The target is the ribonuclease P protein component from Candidatus Nitrosacidococcus.

Target sequence: MKQLSFTRLMRLHRPIEFKQVFTTEKKVQSKIFTIFYRLNELSYPRLGMVIPRRHLSRAFDRNQIKRLVREGFRHRQKWLDGYDLIILSKKCISRSTYSELASTLDYQWEYLIKDFNIE

Starting nanobody, numbered sequentially along the chain: QVQLQESGGGLVQAGGSLRLSCAASGTFDRLIRSGWYRQAPGKEREFVAAIRHNGRTNYADSVKGRFTISRDNAKNTVYLQMNSLKPEDTAVYYCAVKIYIPRSNGSERYWGQGTQVTVSS

Predicted structure:
Amino acid sequence: MKQLSFTRLMRLHRPIEFKQVFTTEKKVQSKIFTIFYRLNELSYPRLGMVIPRRHLSRAFDRNQIKRLVREGFRHRQKWLDGYDLIILSKKCISRSTYSELASTLDYQWEYLIKDFNIE
Amino acid sequence: QVQLQESGGGLVQAGGSLRLSCAASGTFDRLIRSGWYRQAPGKEREFVAAIRHNGRTNYADSVKGRFTISRDNAKNTVYLQMNSLKPEDTAVYYCAVKIYIPRSNGSERYWGQGTQVTVSS
């Protein structure tokens, strides 16, 4: 219950917020996901997700991916602080196993965290 | 492209204070994270303190309550106020920054040359 309150603040909601992140040239790509990111002036990170129907037609499948993304973000909030991020699926996601999705996303999260922080 | 100017080090008696400064200059939008690391003779470099672009600060346990990191965004300068200094704080202190360059992939890290802090007993 408490996590939901912080989660709502940590979500990108408005189209302009998405646009601001998409117009950045800062991103981390894999064959399954592109993660766009931009600095924010908040004391917490924010997350947006774009998983088009043309990549995964069933809502159940899209929601499964969204849960995976949110869980990864939730565990890493401390190190993502100060950034707005959008996870965009690529077409290959429809041919990917859950294990591939999870491991790819974990790798991309860890890459960003390493890049975001001074060693 | 980015240059760091460190100052404020020196010799001080135990219990004394020093203030380190690190000014960043060059072409960039802002400092994403600025901080200080230190290396004592015969030891590995260790984290001391950092401040993010949004003002959030982090400290090593060994300096909490004694050291304060702050910044002046207009001057792109970060400060480390070191109070209640102990001989164990003797080390070379390195400024480290991570800069944001718009329209480029990733971010860049820069290290200062280091400034000696010596605390006599």
């Amino acid at each position: 219950m408490k996590q939901l309150s912080f989660t709502r603040l940590m979500r990108l909601h408005r189209p302009i917020e998405f646009k601001q992140v998409f117009t950045t040239e800062k991103k981390v790509q894999s064959k399954i996901f592109t993660i766009f990111y931009r600095l924010n002036e908040l004391s917490y990170p924010r997350l947006g997700m774009v998983i088009p129907r043309r990549h995964l037609s069933r809502a159940f499948d899209r929601n499964q991916i969204k849960r995976l993304v949110r869980e990864g973000f939730r565990h890493r909030q401390k190190w993502l602080d100060g950034y707005d991020l959008i996870i965009l699926s690529k077409k290959c996601i429809s041919r990917s196993t859950y294990s591939e999705l999870a491991s790819t996303l974990d790798y991309q999260w860890e890459y960003l965290i390493k890049d975001f922080n001074i060693e | 492209q980015v240059q760091l100017q460190e100052s404020g080090g020196g010799l001080v008696q135990a219990g004394g204070s020093l203030r380190l400064s690190c000014a960043a200059s060059g072409t960039f939008d802002r400092l994403i994270r600025s901080g200080w690391y230190r290396q004592a003779p015969g030891k590995e470099r260790e984290f001391v303190a950092a401040i993010r672009h949004n003002g959030r600060t982090n400290y090593a346990d060994s300096v909490k309550g004694r050291f304060t990191i702050s910044r002046d965004n207009a001057k792109n300068t970060v400060y480390l106020q070191m109070n209640s200094l102990k001989p164990e704080d003797t080390a070379v202190y390195y400024c480290a920054v991570k800069i944001y360059i718009p329209r480029s992939n990733g971010s860049e890290r820069y290290w200062g040359q280091g400034t000696q802090v010596t605390v006599s007993s």

All structures and binding outcomes here come from computational prediction, not from measurement.

The first mutant carries S107D in the binder's CDR3, and it gives a predicted gain. The starting nanobody has no reliable modelled placement on the target, so there are no old contacts to compare. Asp107 forms a salt bridge with the target's Lys26, and this pairing of opposite charges plausibly helps the loop settle. The mutant becomes the baseline.

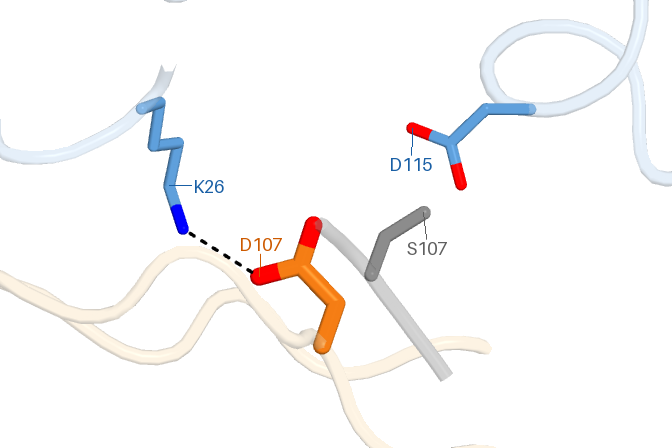
S107D beside the target's Lys26 and Asp115, with the old side chain gray, the new one orange and target residues blue. The close-ups each come from a single predicted structure, whose polar contacts are dashed; a bond that most other predictions lack is treated as absent in the text.

R52K in CDR2, together with D107N in CDR3, brings another predicted gain. Lys52 does what the arginine did, forming a salt bridge with the target's Asp81 and a hydrogen bond to its backbone. Asn107 trades the salt bridge with the target's Lys26 for a hydrogen bond, so a negative charge is evidently not required there. Neither substitution can take the credit alone, and both enter the baseline.

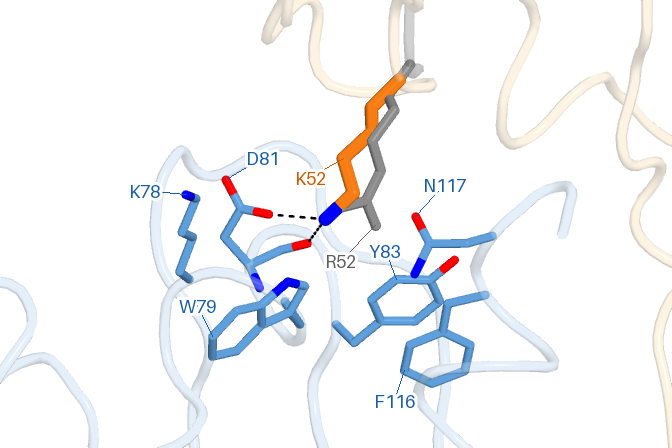
R52K with the target's Trp79, Asp81 and nearby residues.

With S34D in CDR1, the result is a large predicted loss. Neither serine nor aspartate holds a steady contact with the target, and the binder's Arg103 even gains packing against the target's Glu25. The contacts do not explain this outcome. Ser34 stays.

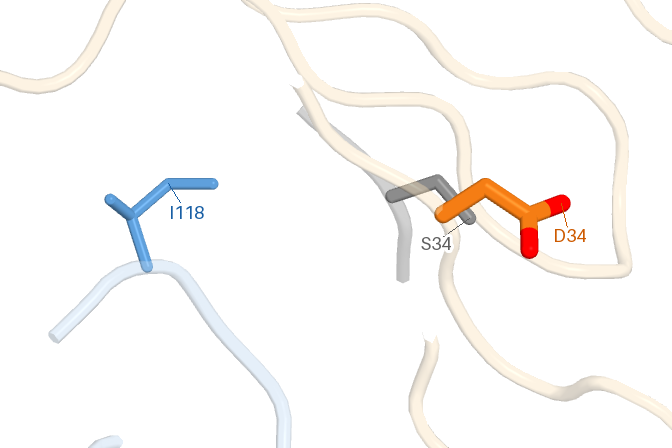
S34D and the target's Ile118.

Combining K98T and I101W in CDR3 leads to a large predicted loss. In the baseline, Lys98 only grazes the target's Asp115, while the backbone of Ile101 hydrogen-bonds to the target's Lys26. The mutant cannot be placed with confidence. Removing a charge or adding a bulky ring could each disturb the loop, but their effects cannot be separated, and both are dropped.

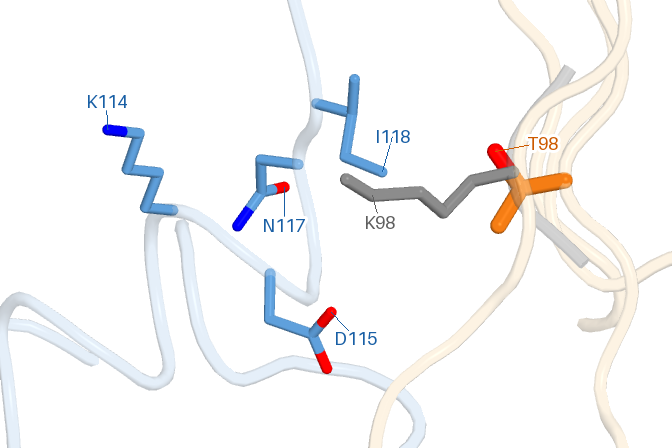
K98T near the target's Lys114, Asp115, Asn117 and Ile118.

G106P, also in CDR3, yields a predicted gain. The glycine backbone hydrogen-bonds to the target's Lys26, whereas proline gives up that bond and merely brushes the target's Tyr111 and Asp115. Elsewhere in the loop, Arg103 gains packing and a salt bridge with the target's Glu25. Proline restricts backbone motion, so the benefit may come from holding CDR3 in a shape that presents its other residues well. Pro106 joins the baseline.

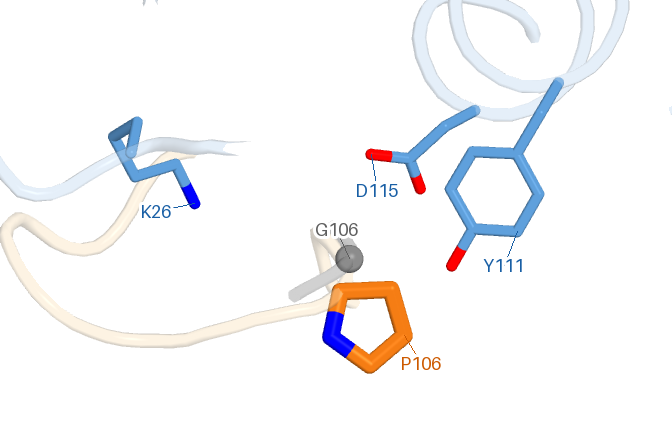
G106P with the target's Lys26, Tyr111 and Asp115.

The charge reversal R30D in CDR1 produces a large predicted loss. Arg30 packs against the target's Leu39 and forms a salt bridge with its Glu41. Aspartate still touches the leucine but puts a negative charge next to the glutamate. Turning attraction into repulsion is the likely cause, and the baseline keeps arginine.

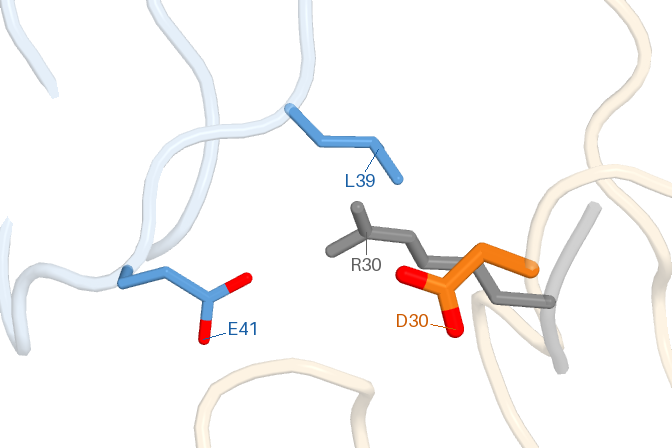
R30D beside the target's Leu39 and Glu41.

For Y100R in CDR3, the outcome is a large predicted loss. Tyr100 lies against the target's Lys26 and Leu39, where an aromatic ring can cover the nonpolar parts of both side chains. With arginine, no dependable binding arrangement emerges. The ring is probably needed for packing, and a positive charge near Lys26 may add to the cost. Tyr100 is retained.

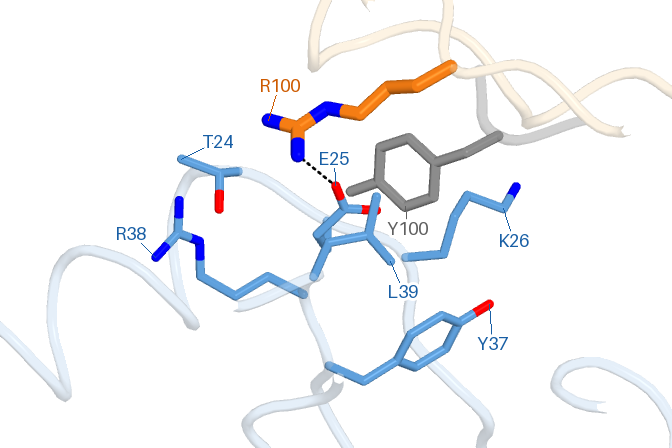
Y100R among the target's Lys26, Tyr37, Leu39 and their neighbours.

The next mutant pairs V97Y with K98R in CDR3 and shows a large predicted loss. Val97 makes only marginal contact with the target's Ile118. Lys98 by now does much more, packing against the target's Asp115, forming a salt bridge with it, and hydrogen-bonding to the backbone of Asp115 and Asn117. The mutant has no trustworthy docked position. Two larger side chains may crowd the base of the loop, though either could be responsible. Neither is kept.

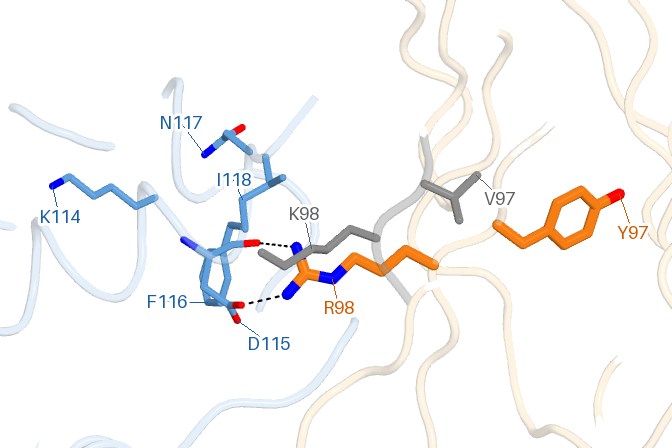
V97Y and K98R beside the target stretch from Lys114 to Ile118.

K52R returns this CDR2 position to its starting residue, at a large predicted loss. Lys52 forms a salt bridge with the target's Asp81 and hydrogen-bonds to the backbone of both Trp79 and Asp81. Arginine keeps the Asp81 interactions but exchanges the Trp79 bond for one to the target's Asn117. Meanwhile, the binder's Arg56 loses its bond to the backbone of the target's Ser43, and its Arg109 loses both packing and a hydrogen bond with the target's Ile118.

The broader arginine head seems to fit this site less well and may shift the surrounding interface. Two residues of the same charge need not be interchangeable, and Lys52 stays.

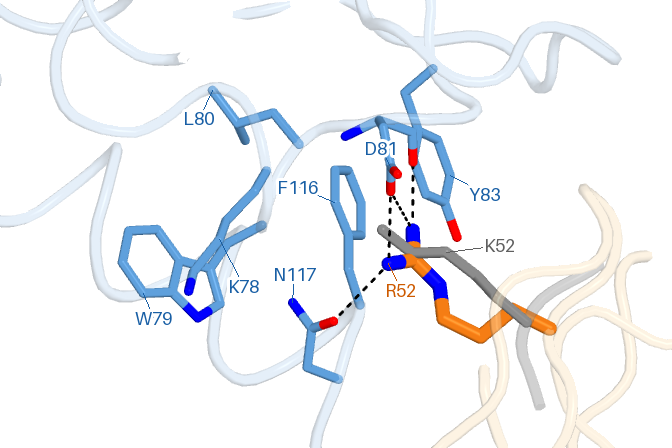
K52R with the target's Trp79, Asp81, Asn117 and surrounding residues.

A large predicted loss follows when R30F in CDR1 is combined with R103T in CDR3. Arg30 packs against the target's Leu39 and pairs with its Glu41, while Arg103 packs against and pairs with its Glu25. Neither replacement can form a salt bridge, and the modelled complex becomes uncertain. Losing both charge pairs is a reasonable explanation, although the share of each is unknown. Both arginines remain.

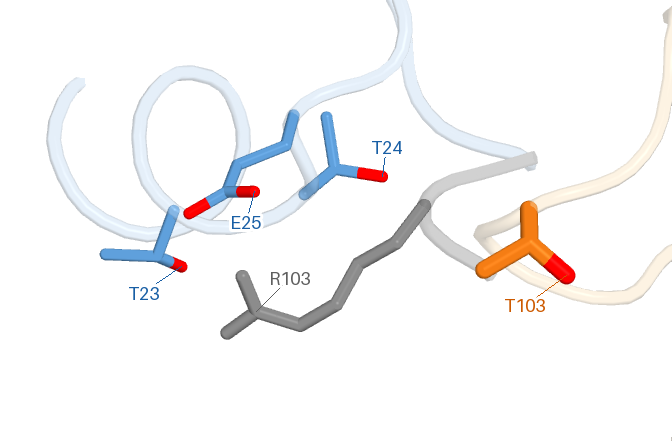
R103T, with the mutant laid onto the baseline's pose, near the target's Thr23, Thr24 and Glu25.

K52D in CDR2 results in a large predicted loss. Aspartate cannot donate the hydrogen bonds that lysine makes to the backbone of the target's Trp79 and Asp81, and it would be expected to repel the Asp81 side chain. No convincing placement is found. Taken with the arginine result, this suggests that the site selects for both positive charge and the slim shape of lysine. The baseline is unchanged.

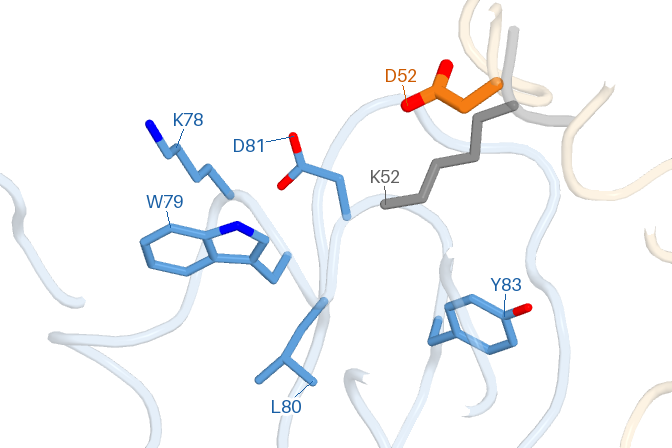
K52D with the target's Lys78 to Asp81 and Tyr83.

Introducing P102R into CDR3 gives a predicted gain. Proline has no lasting contact with the target, and arginine only skims its Thr24 and Lys26. The clearer changes lie elsewhere: the binder's Asn105 now packs against the target's Lys26 and Lys27, while its Arg33 stops packing against the target's Asn117. Releasing the proline constraint may let the loop lie closer to the target's strand. Arg102 is carried forward.

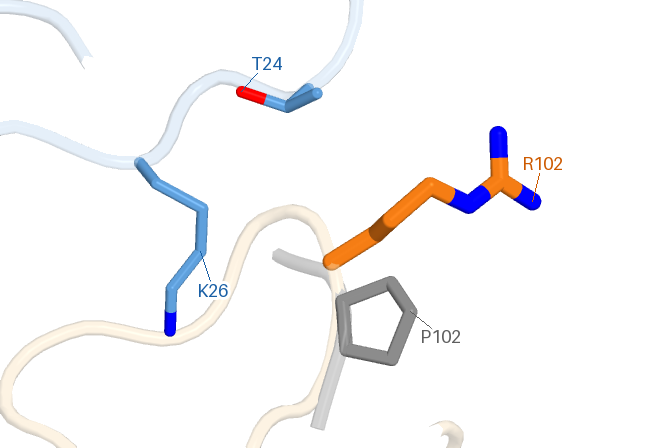
P102R near the target's Thr24 and Lys26.

K98R, this time on its own, causes a predicted loss. In the current baseline, Lys98 packs against the target's Asp115 and Asn117 and hydrogen-bonds to the Asn117 backbone. Arginine instead makes a salt bridge and a backbone-directed hydrogen bond with Asp115. The binder's Arg33 switches from hydrogen bonding to packing at the target's Asn117, and its Lys52 and Arg56 gain bonds to that residue. However, the binder's Tyr37 comes off the target's Ile118, and Arg56 loses its bond to the target's Ser43.

An added salt bridge apparently does not repay this rearrangement, so Lys98 stays. The loss is smaller than when V97Y accompanied it, but the baselines differ, so the tyrosine's role remains uncertain.

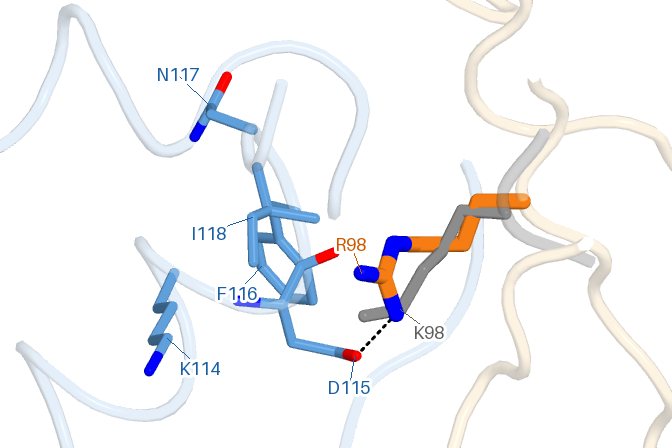
K98R along the target's Lys114 to Ile118, including Asp115 and Asn117.

R56K in CDR2 leaves predicted binding about the same. Arg56 packs against the target's Asp81, forms a salt bridge with it, and hydrogen-bonds to the backbone of the target's Ser43. Lysine keeps only the salt bridge and approaches the like charge of the target's Lys2, while the binder's Arg45 gains a salt bridge with the target's Glu119. These changes may offset one another, or may simply matter little. The baseline keeps Arg56.

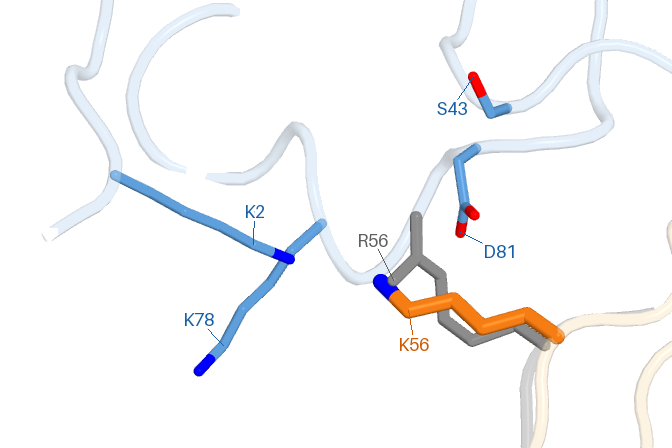
R56K with the target's Lys2, Ser43, Lys78 and Asp81.

Making the CDR3 substitution R103W incurs a large predicted loss. Here Arg103 packs against the target's Glu25, and its backbone hydrogen-bonds to the backbone of the target's Thr24. With tryptophan, the binder's position can no longer be predicted confidently. A rigid, bulky ring probably suits this acidic spot less well than a flexible, positive side chain. The substitution is discarded.

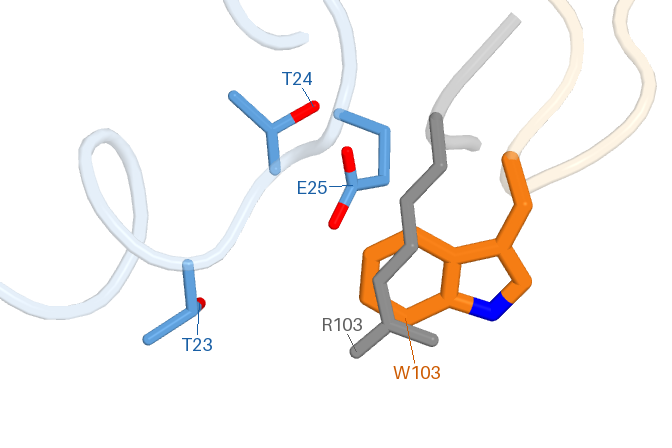
R103W next to the target's Thr23, Thr24 and Glu25.

N54W in CDR2 registers a large predicted loss. Asn54 packs against the target's Glu41 and Gly82 and hydrogen-bonds to its Leu42 backbone and to Asp81. Tryptophan spreads over the target's Leu42, Ser43, Asp81 and Gly82, bonding to the Asp81 backbone, and the binder's Arg33 gains a bond to the backbone of the target's Phe116.

Its neighbours, however, lose contacts: Lys52 with the target's Asp81 backbone, His53 with the target's Tyr83, and Arg56 with the target's Ser43. The ring appears to push CDR2 out of a close polar fit, and Asn54 is kept.

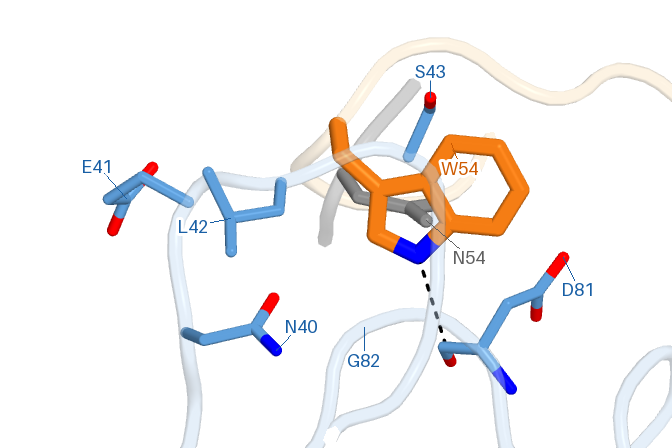
N54W with the target's Asn40 to Ser43, Asp81 and Gly82.

R56G removes a CDR2 side chain altogether, with essentially no predicted change. Glycine retains none of arginine's contacts with the target's Ser43 and Asp81. Since lysine is also tolerated, these interactions seem dispensable, perhaps because the binder's Lys52 and Asn54 already engage Asp81. A salt bridge in a model is not necessarily an important one. The baseline stands.

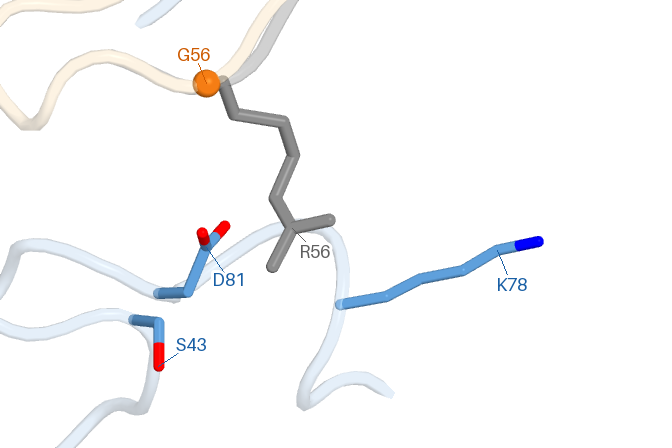
R56G near the target's Ser43, Lys78 and Asp81.

The best design overall carries R52K, P102R, G106P and S107N. It shows a large predicted gain over the start, and its interface is modelled with confidence.

Final sequence: QVQLQESGGGLVQAGGSLRLSCAASGTFDRLIRSGWYRQAPGKEREFVAAIKHNGRTNYADSVKGRFTISRDNAKNTVYLQMNSLKPEDTAVYYCAVKIYIRRSNPNERYWGQGTQVTVSS

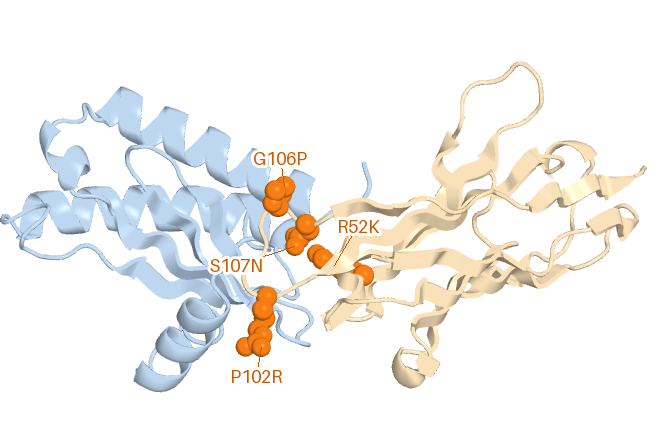
The whole final complex, with the target pale blue, the binder pale orange and the side chains that differ from the start as orange spheres.

The predictions favor a binder that meets this target's acidic residues with well-fitted positive side chains: Lys52 at the target's Asp81, Arg30 at Glu41, Arg103 at Glu25 and Lys98 near Asp115. They also favor an aromatic Tyr100 over the target's Lys26, Tyr37 and Leu39, and a compact, polar Asn54 between its Leu42 and Asp81. In CDR3, Arg102 and Pro106 seem to help mainly through loop shape, while Asn107 hydrogen-bonds to the target's Lys26, Tyr37 and Asp115.

Other modelled contacts are not tested directly. The binder's His53 lies against the target's Leu39, Gly82 and Tyr83, and its Arg33, Tyr37, Ala96, Arg109 and Trp111 surround the target's Ile118.

On the binder, the predictions argue against aspartate at 30, 34 or 52, arginine at 52, 98 or 100, and tryptophan at 54 or 103. Position 56, which accepts both lysine and glycine, appears to be the most forgiving of those tried.